The surface this nanobody covered on its target, an antibiotic biosynthesis monooxygenase from Actinomycetes, took in a stretch of helix, neighbouring strands and loops from both ends of the chain. All structures and outcomes here are computed predictions, and real binding may differ.

Target sequence: MPVNVEHALLTVADGQSEKFEEAFKAAQEVIVKADGCLFVDLLRQTGSRTSYLLIVAWASHSAATEGFRSSEFFAQWNELLTPYYSTTPDHIYFDLLSHFPPDA

Starting nanobody, numbered sequentially along the chain: QVQLQESGGGLVQPGGSLRLSCAASGFTLSTRDSRWYRQAPGEEREFVAFIYSSSSYTNYADSVKGRFTISRDNGKNTLYLQMNSLKPEDTAVYFCVAQRRFRQPSWGQGTQVTVSS

Predicted structure:
Amino acid sequence: MPVNVEHALLTVADGQSEKFEEAFKAAQEVIVKADGCLFVDLLRQTGSRTSYLLIVAWASHSAATEGFRSSEFFAQWNELLTPYYSTTPDHIYFDLLSHFPPDA
Amino acid sequence: QVQLQESGGGLVQPGGSLRLSCAASGFTLSTRDSRWYRQAPGEEREFVAFIYSSSSYTNYADSVKGRFTISRDNGKNTLYLQMNSLKPEDTAVYFCVAQRRFRQPSWGQGTQVTVSS
Repeated sequence: MPVNVEHALLTVADGQSEKFEEAFKAAQEVIVKADGCLFVDLLRQTGSRTSYLLIVAWASHSAATEGFRSSEFFAQWNELLTPYYSTTPDHIYFDLLSHFPPDA
Repeated sequence: QVQLQESGGGLVQPGGSLRLSCAASGFTLSTRDSRWYRQAPGEEREFVAFIYSSSSYTNYADSVKGRFTISRDNGKNTLYLQMNSLKPEDTAVYFCVAQRRFRQPSWGQGTQVTVSS
């Protein structure tokens, strides 16, 4: 079963980016507890103060869309982060086909 | 071949302590994020504790925070879970897990912990 990678483009309300980034430090500790979560990265778009890319790797697509979303961790995650969004994020999921160079 | 082998489970009285061990072979444990999970009969698997591969960062389920400590001994290539102030609710099979960012996790076979009531 391939690793599944979630991308979400996040747009944060103007002036809220520092608070959002601080809240994310707490939120990353929540989502990493979810069964099947392999890693979570937050990237800020170069040159932007408000646009971010969330990347989450899952052991399976259902770990994200069914397991996490039905868990207490999803509720906690949303409570921490949704106050900062200016728009509802779109979530897109990918099957990992290749990762190079290989992990040690 | 990559393997994880748990040990240290057993029967213990409420309020007691146990230390679980998870010996890794076929890979270097310090290159992997590692976790403990537990599963009671008829229940879904539950996250217990996490330790990051490259730092001392740790994280715990709320139900065990302050009572359990995850640690790693790189010299012995072994992950530990120190469990103190045990409660009947901690009764479960405990699994160690080693994971990489882009590979499926490796799971141990599990070790039974029973807290008598």

At the start, the binder's CDR2 and nearby framework lay against the target's helix at E29, V32 and K33. R35, in CDR1, hydrogen-bonded to the target backbone, while CDR3 reached across the target's L38, F39 and D41 to L96 and H99.

The first variant, R103→G in CDR3, left predicted affinity about the same and was not kept. The arginine had only brushed the target, and glycine still grazed the target's V3 and L38. Elsewhere, the binder's F102 gained a backbone hydrogen bond to target D103, and its P105 settled against target A59. The long side chain seemed dispensable.

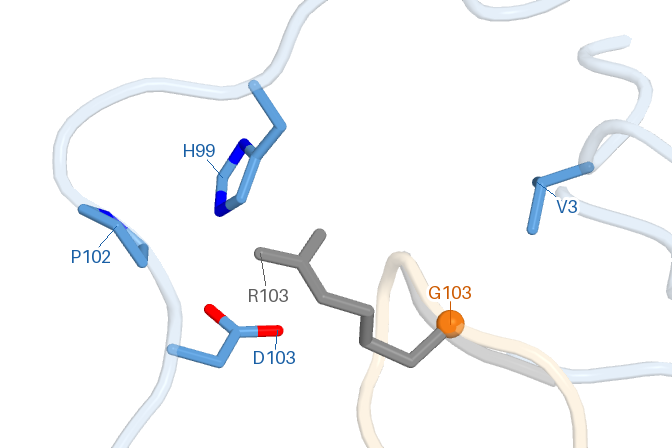
R103→G near target V3, H99, P102 and D103, with the old side chain in gray, the new in orange and target residues in blue. Dashes in these pictures mark polar contacts in a single prediction; only those that persist from model to model count as bonds in the text.

With N59→D + F102→Y, computed binding was again essentially unchanged, so the starting design stayed. In CDR2, asparagine's hydrogen bond to the backbone of target E29 gave way to a salt bridge with target K33, but the aspartate also sat near E29's like charge. In CDR3, tyrosine rested on the target's F39, L96 and H99, as phenylalanine had.

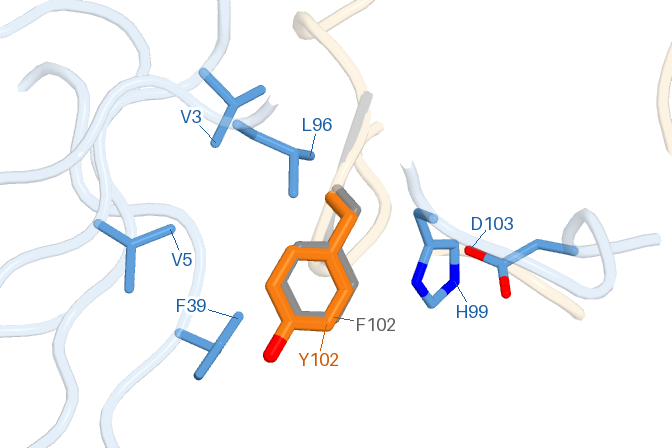
F102→Y among target F39, L96, H99 and D103.

Y52→P + Q99→R was predicted to weaken binding severely, and no reliable complex emerged. Y52, in CDR2, had made no lasting contact, whereas Q99, in CDR3, had hydrogen-bonded to the backbone of target C37 and L38. Proline might have distorted its loop, or arginine might have been too long for the site.

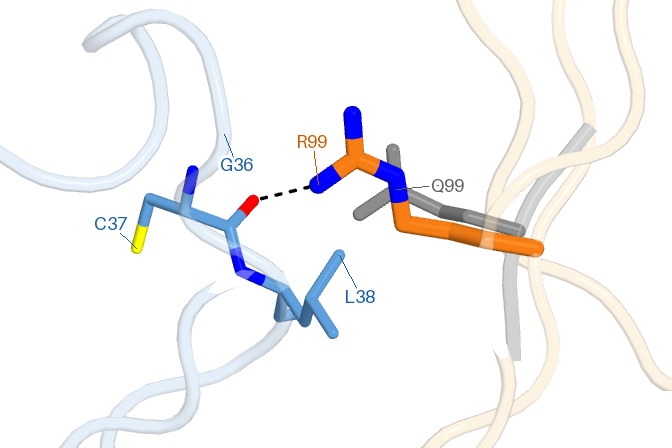
Q99→R beside target G36, C37 and L38.

Predicted affinity increased with Q99→V + R103→G, which became the best design so far. Valine gave up glutamine's hydrogen bonds but stayed against target L38, a natural partner for a small hydrophobic group. The contacts gained with glycine earlier reappeared, and the binder's framework Y37 added a hydrogen bond to the backbone of target K33. Since R103→G alone had been neutral, valine probably made the difference, by itself or together with glycine.

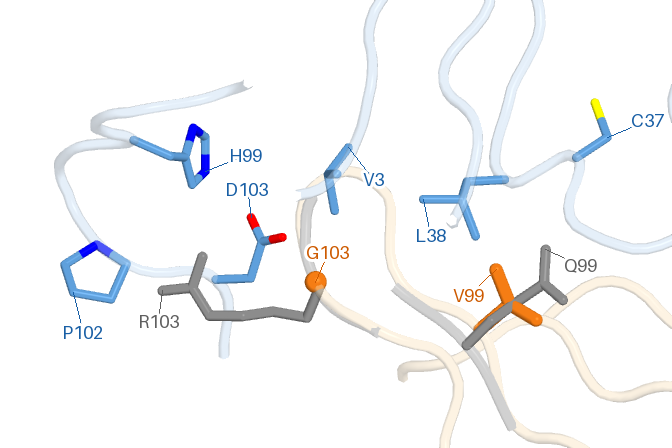
Q99→V and R103→G with target V3, C37, L38, H99, P102 and D103.

On this new background, N59→D + F102→Y was predicted to be advantageous, and both changes were carried forward. As before, aspartate paired with target K33 despite the nearby E29, and tyrosine preserved the ring's contacts. These interactions do not explain why the pair helped only now, but a neutral result was evidently worth revisiting once other positions had changed.

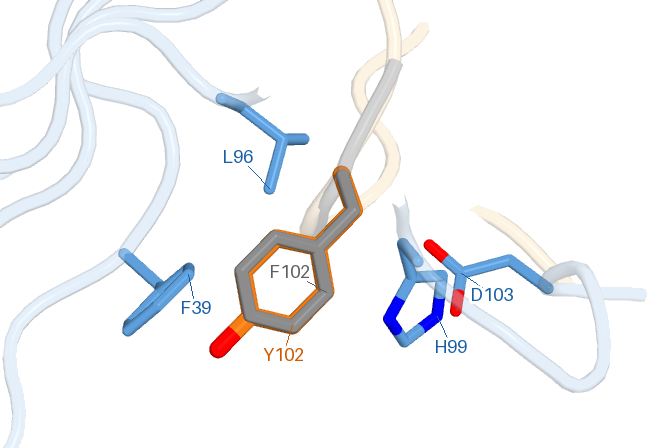
F102→Y against target F39, L96, H99 and D103.

Y102→I sent computed binding sharply down. Isoleucine still touched the target's L96 and H99, but lost F39 and the backbone hydrogen bond to target D103. Being hydrophobic was apparently not enough, and a broad, flat ring may be needed to span this patch.

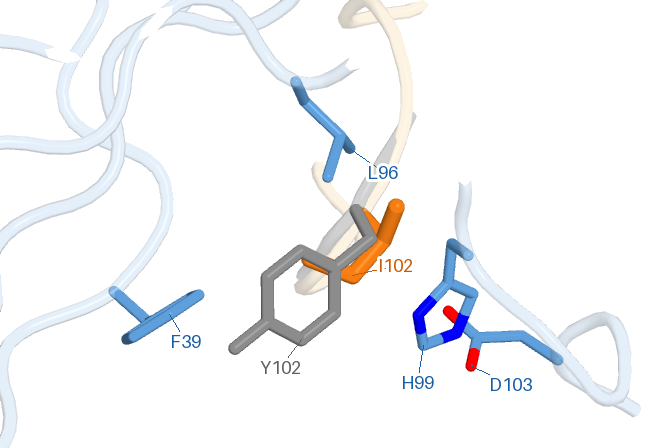
Y102→I with target F39, L96, H99 and D103.

In CDR1, R32→K + R35→L was predicted to be very damaging, leaving the binder without a dependable placement. R32 had only skimmed target A104, while R35 had hydrogen-bonded to the backbone of target V32 and C37. Leucine's side chain cannot make such bonds, so it was the likelier culprit, though the two changes were not separated.

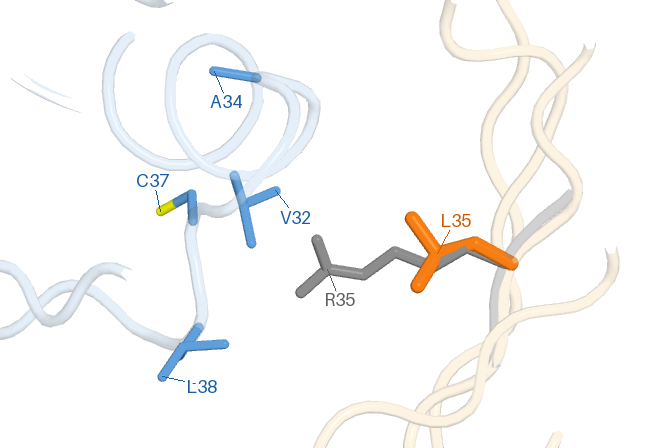
R35→L near target V32, A34, C37 and L38, with the variant overlaid on the earlier design's pose.

Predicted affinity was far lower for V99→W. Tryptophan kept the contact with target L38 and hydrogen-bonded to its backbone, and CDR1 gained bonds to the backbone of target A34 and A104. However, the binder's Y37 and Y102 lost their hydrogen bonds to target K33 and D103. The bulky ring may have nudged the interface out of its better fit.

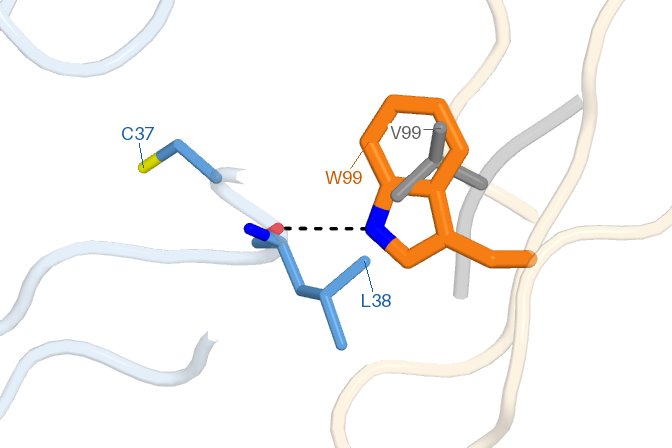
V99→W next to target C37 and L38.

V99→T + R101→K also produced a large drop in computed binding. Threonine still lay on target L38, and lysine, like arginine, leaned on target F39 and formed a salt bridge with target D41. With nothing obviously lost, the contacts offer no explanation. A polar hydroxyl may sit poorly against leucine, or lysine may be a weak substitute for arginine's flat, charged tip.

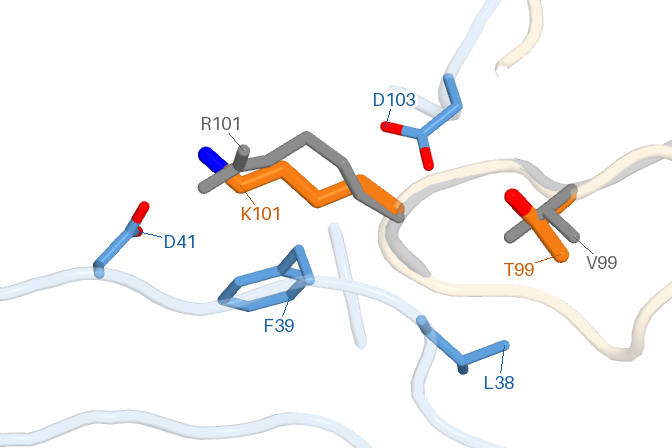
V99→T and R101→K with target L38, F39, D41 and D103.

F50→Y + G103→D was predicted to be tolerated, with no real gain, and was not adopted. Either ring at CDR2 position 50 rested on target V32, and aspartate at binder position 103 made the same faint contacts as glycine. Neither new polar group found a bonding partner on the target.

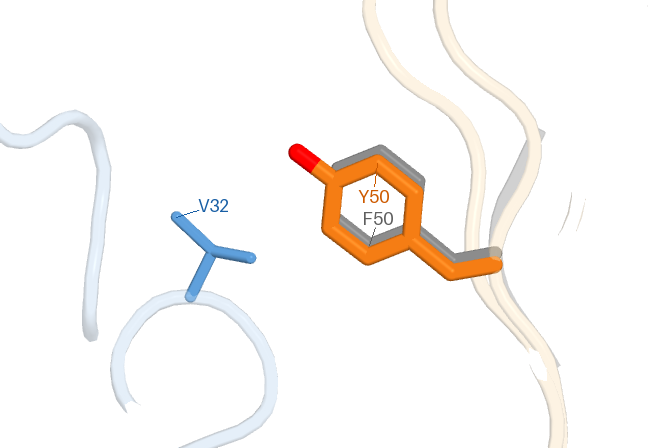
F50→Y beside target V32.

R35→Y, on its own, was predicted to weaken binding greatly and gave no trustworthy pose. This isolated the importance of the binder's R35. Arginine can donate hydrogen bonds to several backbone carbonyls at once, as it presumably did at target V32 and C37, and a stiff ring with one hydroxyl cannot easily copy that.

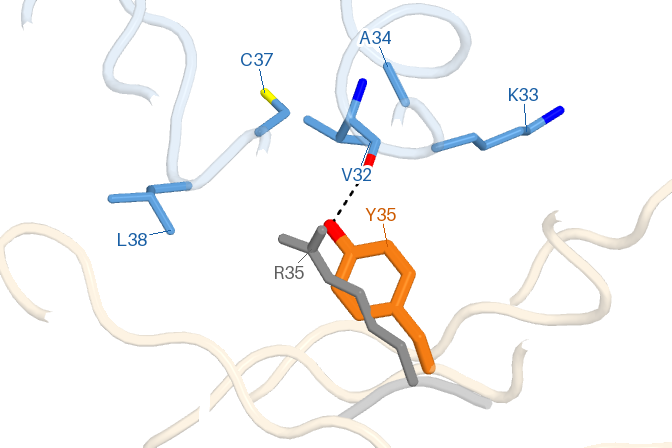
R35→Y near target V32, K33, A34, C37 and L38.

For R101→W + Q104→W, predicted affinity decreased steeply, and the complex again could not be modelled with confidence. The changes removed both the charge that paired with target D41 and the glutamine that bonded to the backbone of target M1 and A59. Either loss, or the bulk of two tryptophans in CDR3, could have been responsible.

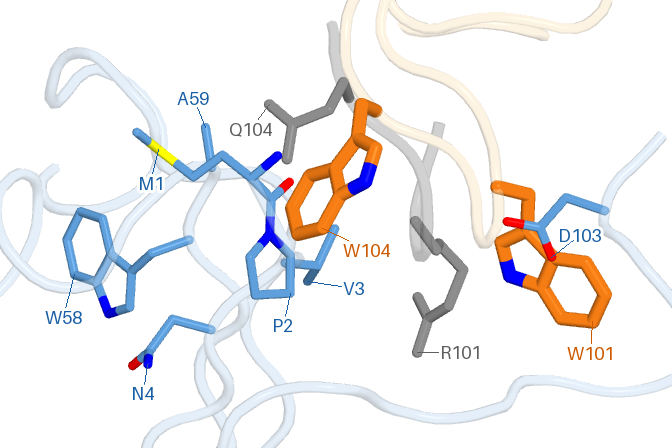
R101→W and Q104→W overlaid on the earlier design's pose, with target M1, P2, V3, N4, W58, A59 and D103.

Computed binding fell a long way with Y102→S. Serine added a hydrogen bond to target D103 and still touched H99, but no longer reached the target's F39 or L96. Like the isoleucine variant, this suggested that the ring's coverage mattered, and that an extra polar bond could not replace it.

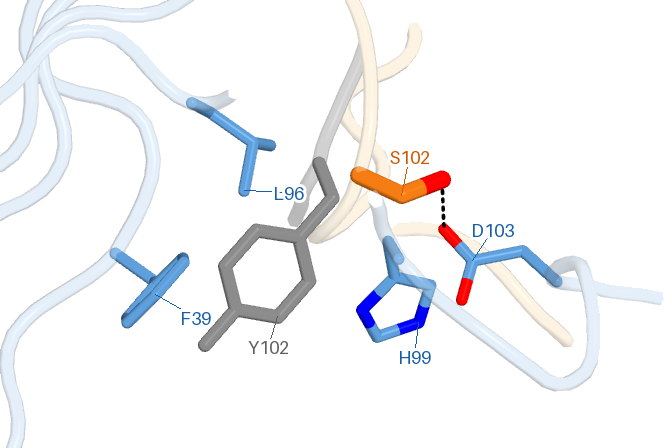
Y102→S with target F39, L96, H99 and D103.

F50→L was predicted to strengthen binding and became the best design so far. Phenylalanine had pressed on target V32, whereas leucine only lightly touched V32 and K33. Lighter contact does not by itself explain the gain, although a smaller side chain may have let the binder sit more comfortably against the helix.

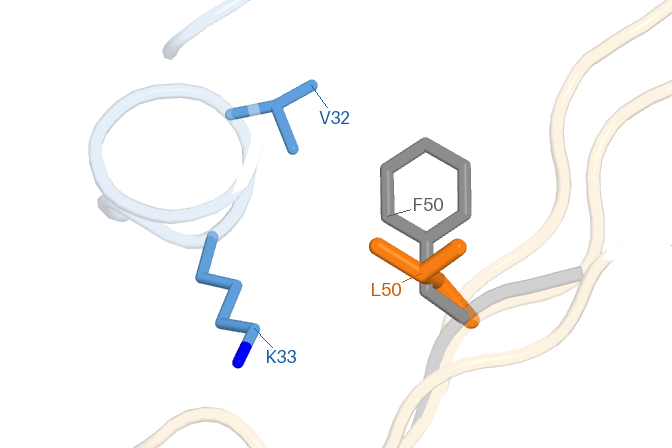
F50→L beside target V32 and K33.

Predicted affinity was lower with R35→Y + Y102→F, which was set aside. Phenylalanine kept all the contacts of the binder's Y102, while tyrosine at position 35 bonded to the backbone of target V32 but not C37. That missing bond was the likelier cost. The drop was milder than with R35→Y alone, perhaps because of F102 or the L50 now present.

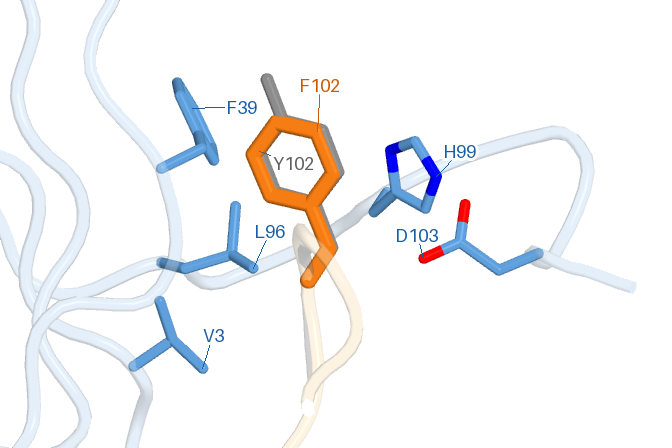
Y102→F among target V3, F39, L96, H99 and D103.

Y52→N raised computed binding and was kept. Tyrosine had been just within reach of target V32, and asparagine made no persistent contact at all. The benefit was probably indirect, since the binder's R35 gained a hydrogen bond to the backbone of target L38 and its Y57 came to rest on target E29.

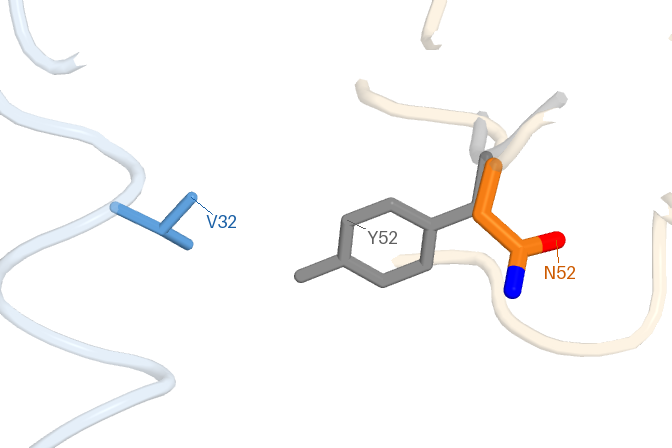
Y52→N near target V32.

That variant was the best overall, combining F50→L + Y52→N + N59→D + Q99→V + F102→Y + R103→G. Its predicted affinity was far higher than that of the starting design, and its interface was modelled with confidence.

Final sequence: QVQLQESGGGLVQPGGSLRLSCAASGFTLSTRDSRWYRQAPGEEREFVALINSSSSYTDYADSVKGRFTISRDNGKNTLYLQMNSLKPEDTAVYFCVAVRRYGQPSWGQGTQVTVSS

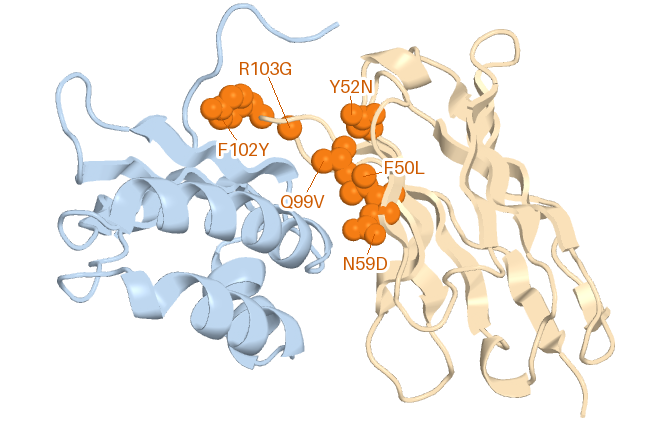
The final complex, with the target in pale blue, the binder in pale orange and side chains that differ from the start as orange spheres.

For this target, the predictions favored an arginine at binder position 35 to hold the backbone of target V32, C37 and L38, and an aromatic ring at binder position 102 to cover target F39, L96 and H99. A compact hydrophobic residue at binder position 99 suited target L38. The binder's R101, paired with target D41, and its Q104, bonded to the target backbone, looked worth keeping, though neither was changed alone. Along the target's helix, the preferred binder had leucine at 50 and asparagine at 52 in place of rings, with aspartate at 59 facing target K33 as part of a favorable pair of changes. Binder position 103 needed no side chain. The things to avoid were replacing R35, removing the ring at 102 and crowding position 99, even when the change brought new hydrogen bonds.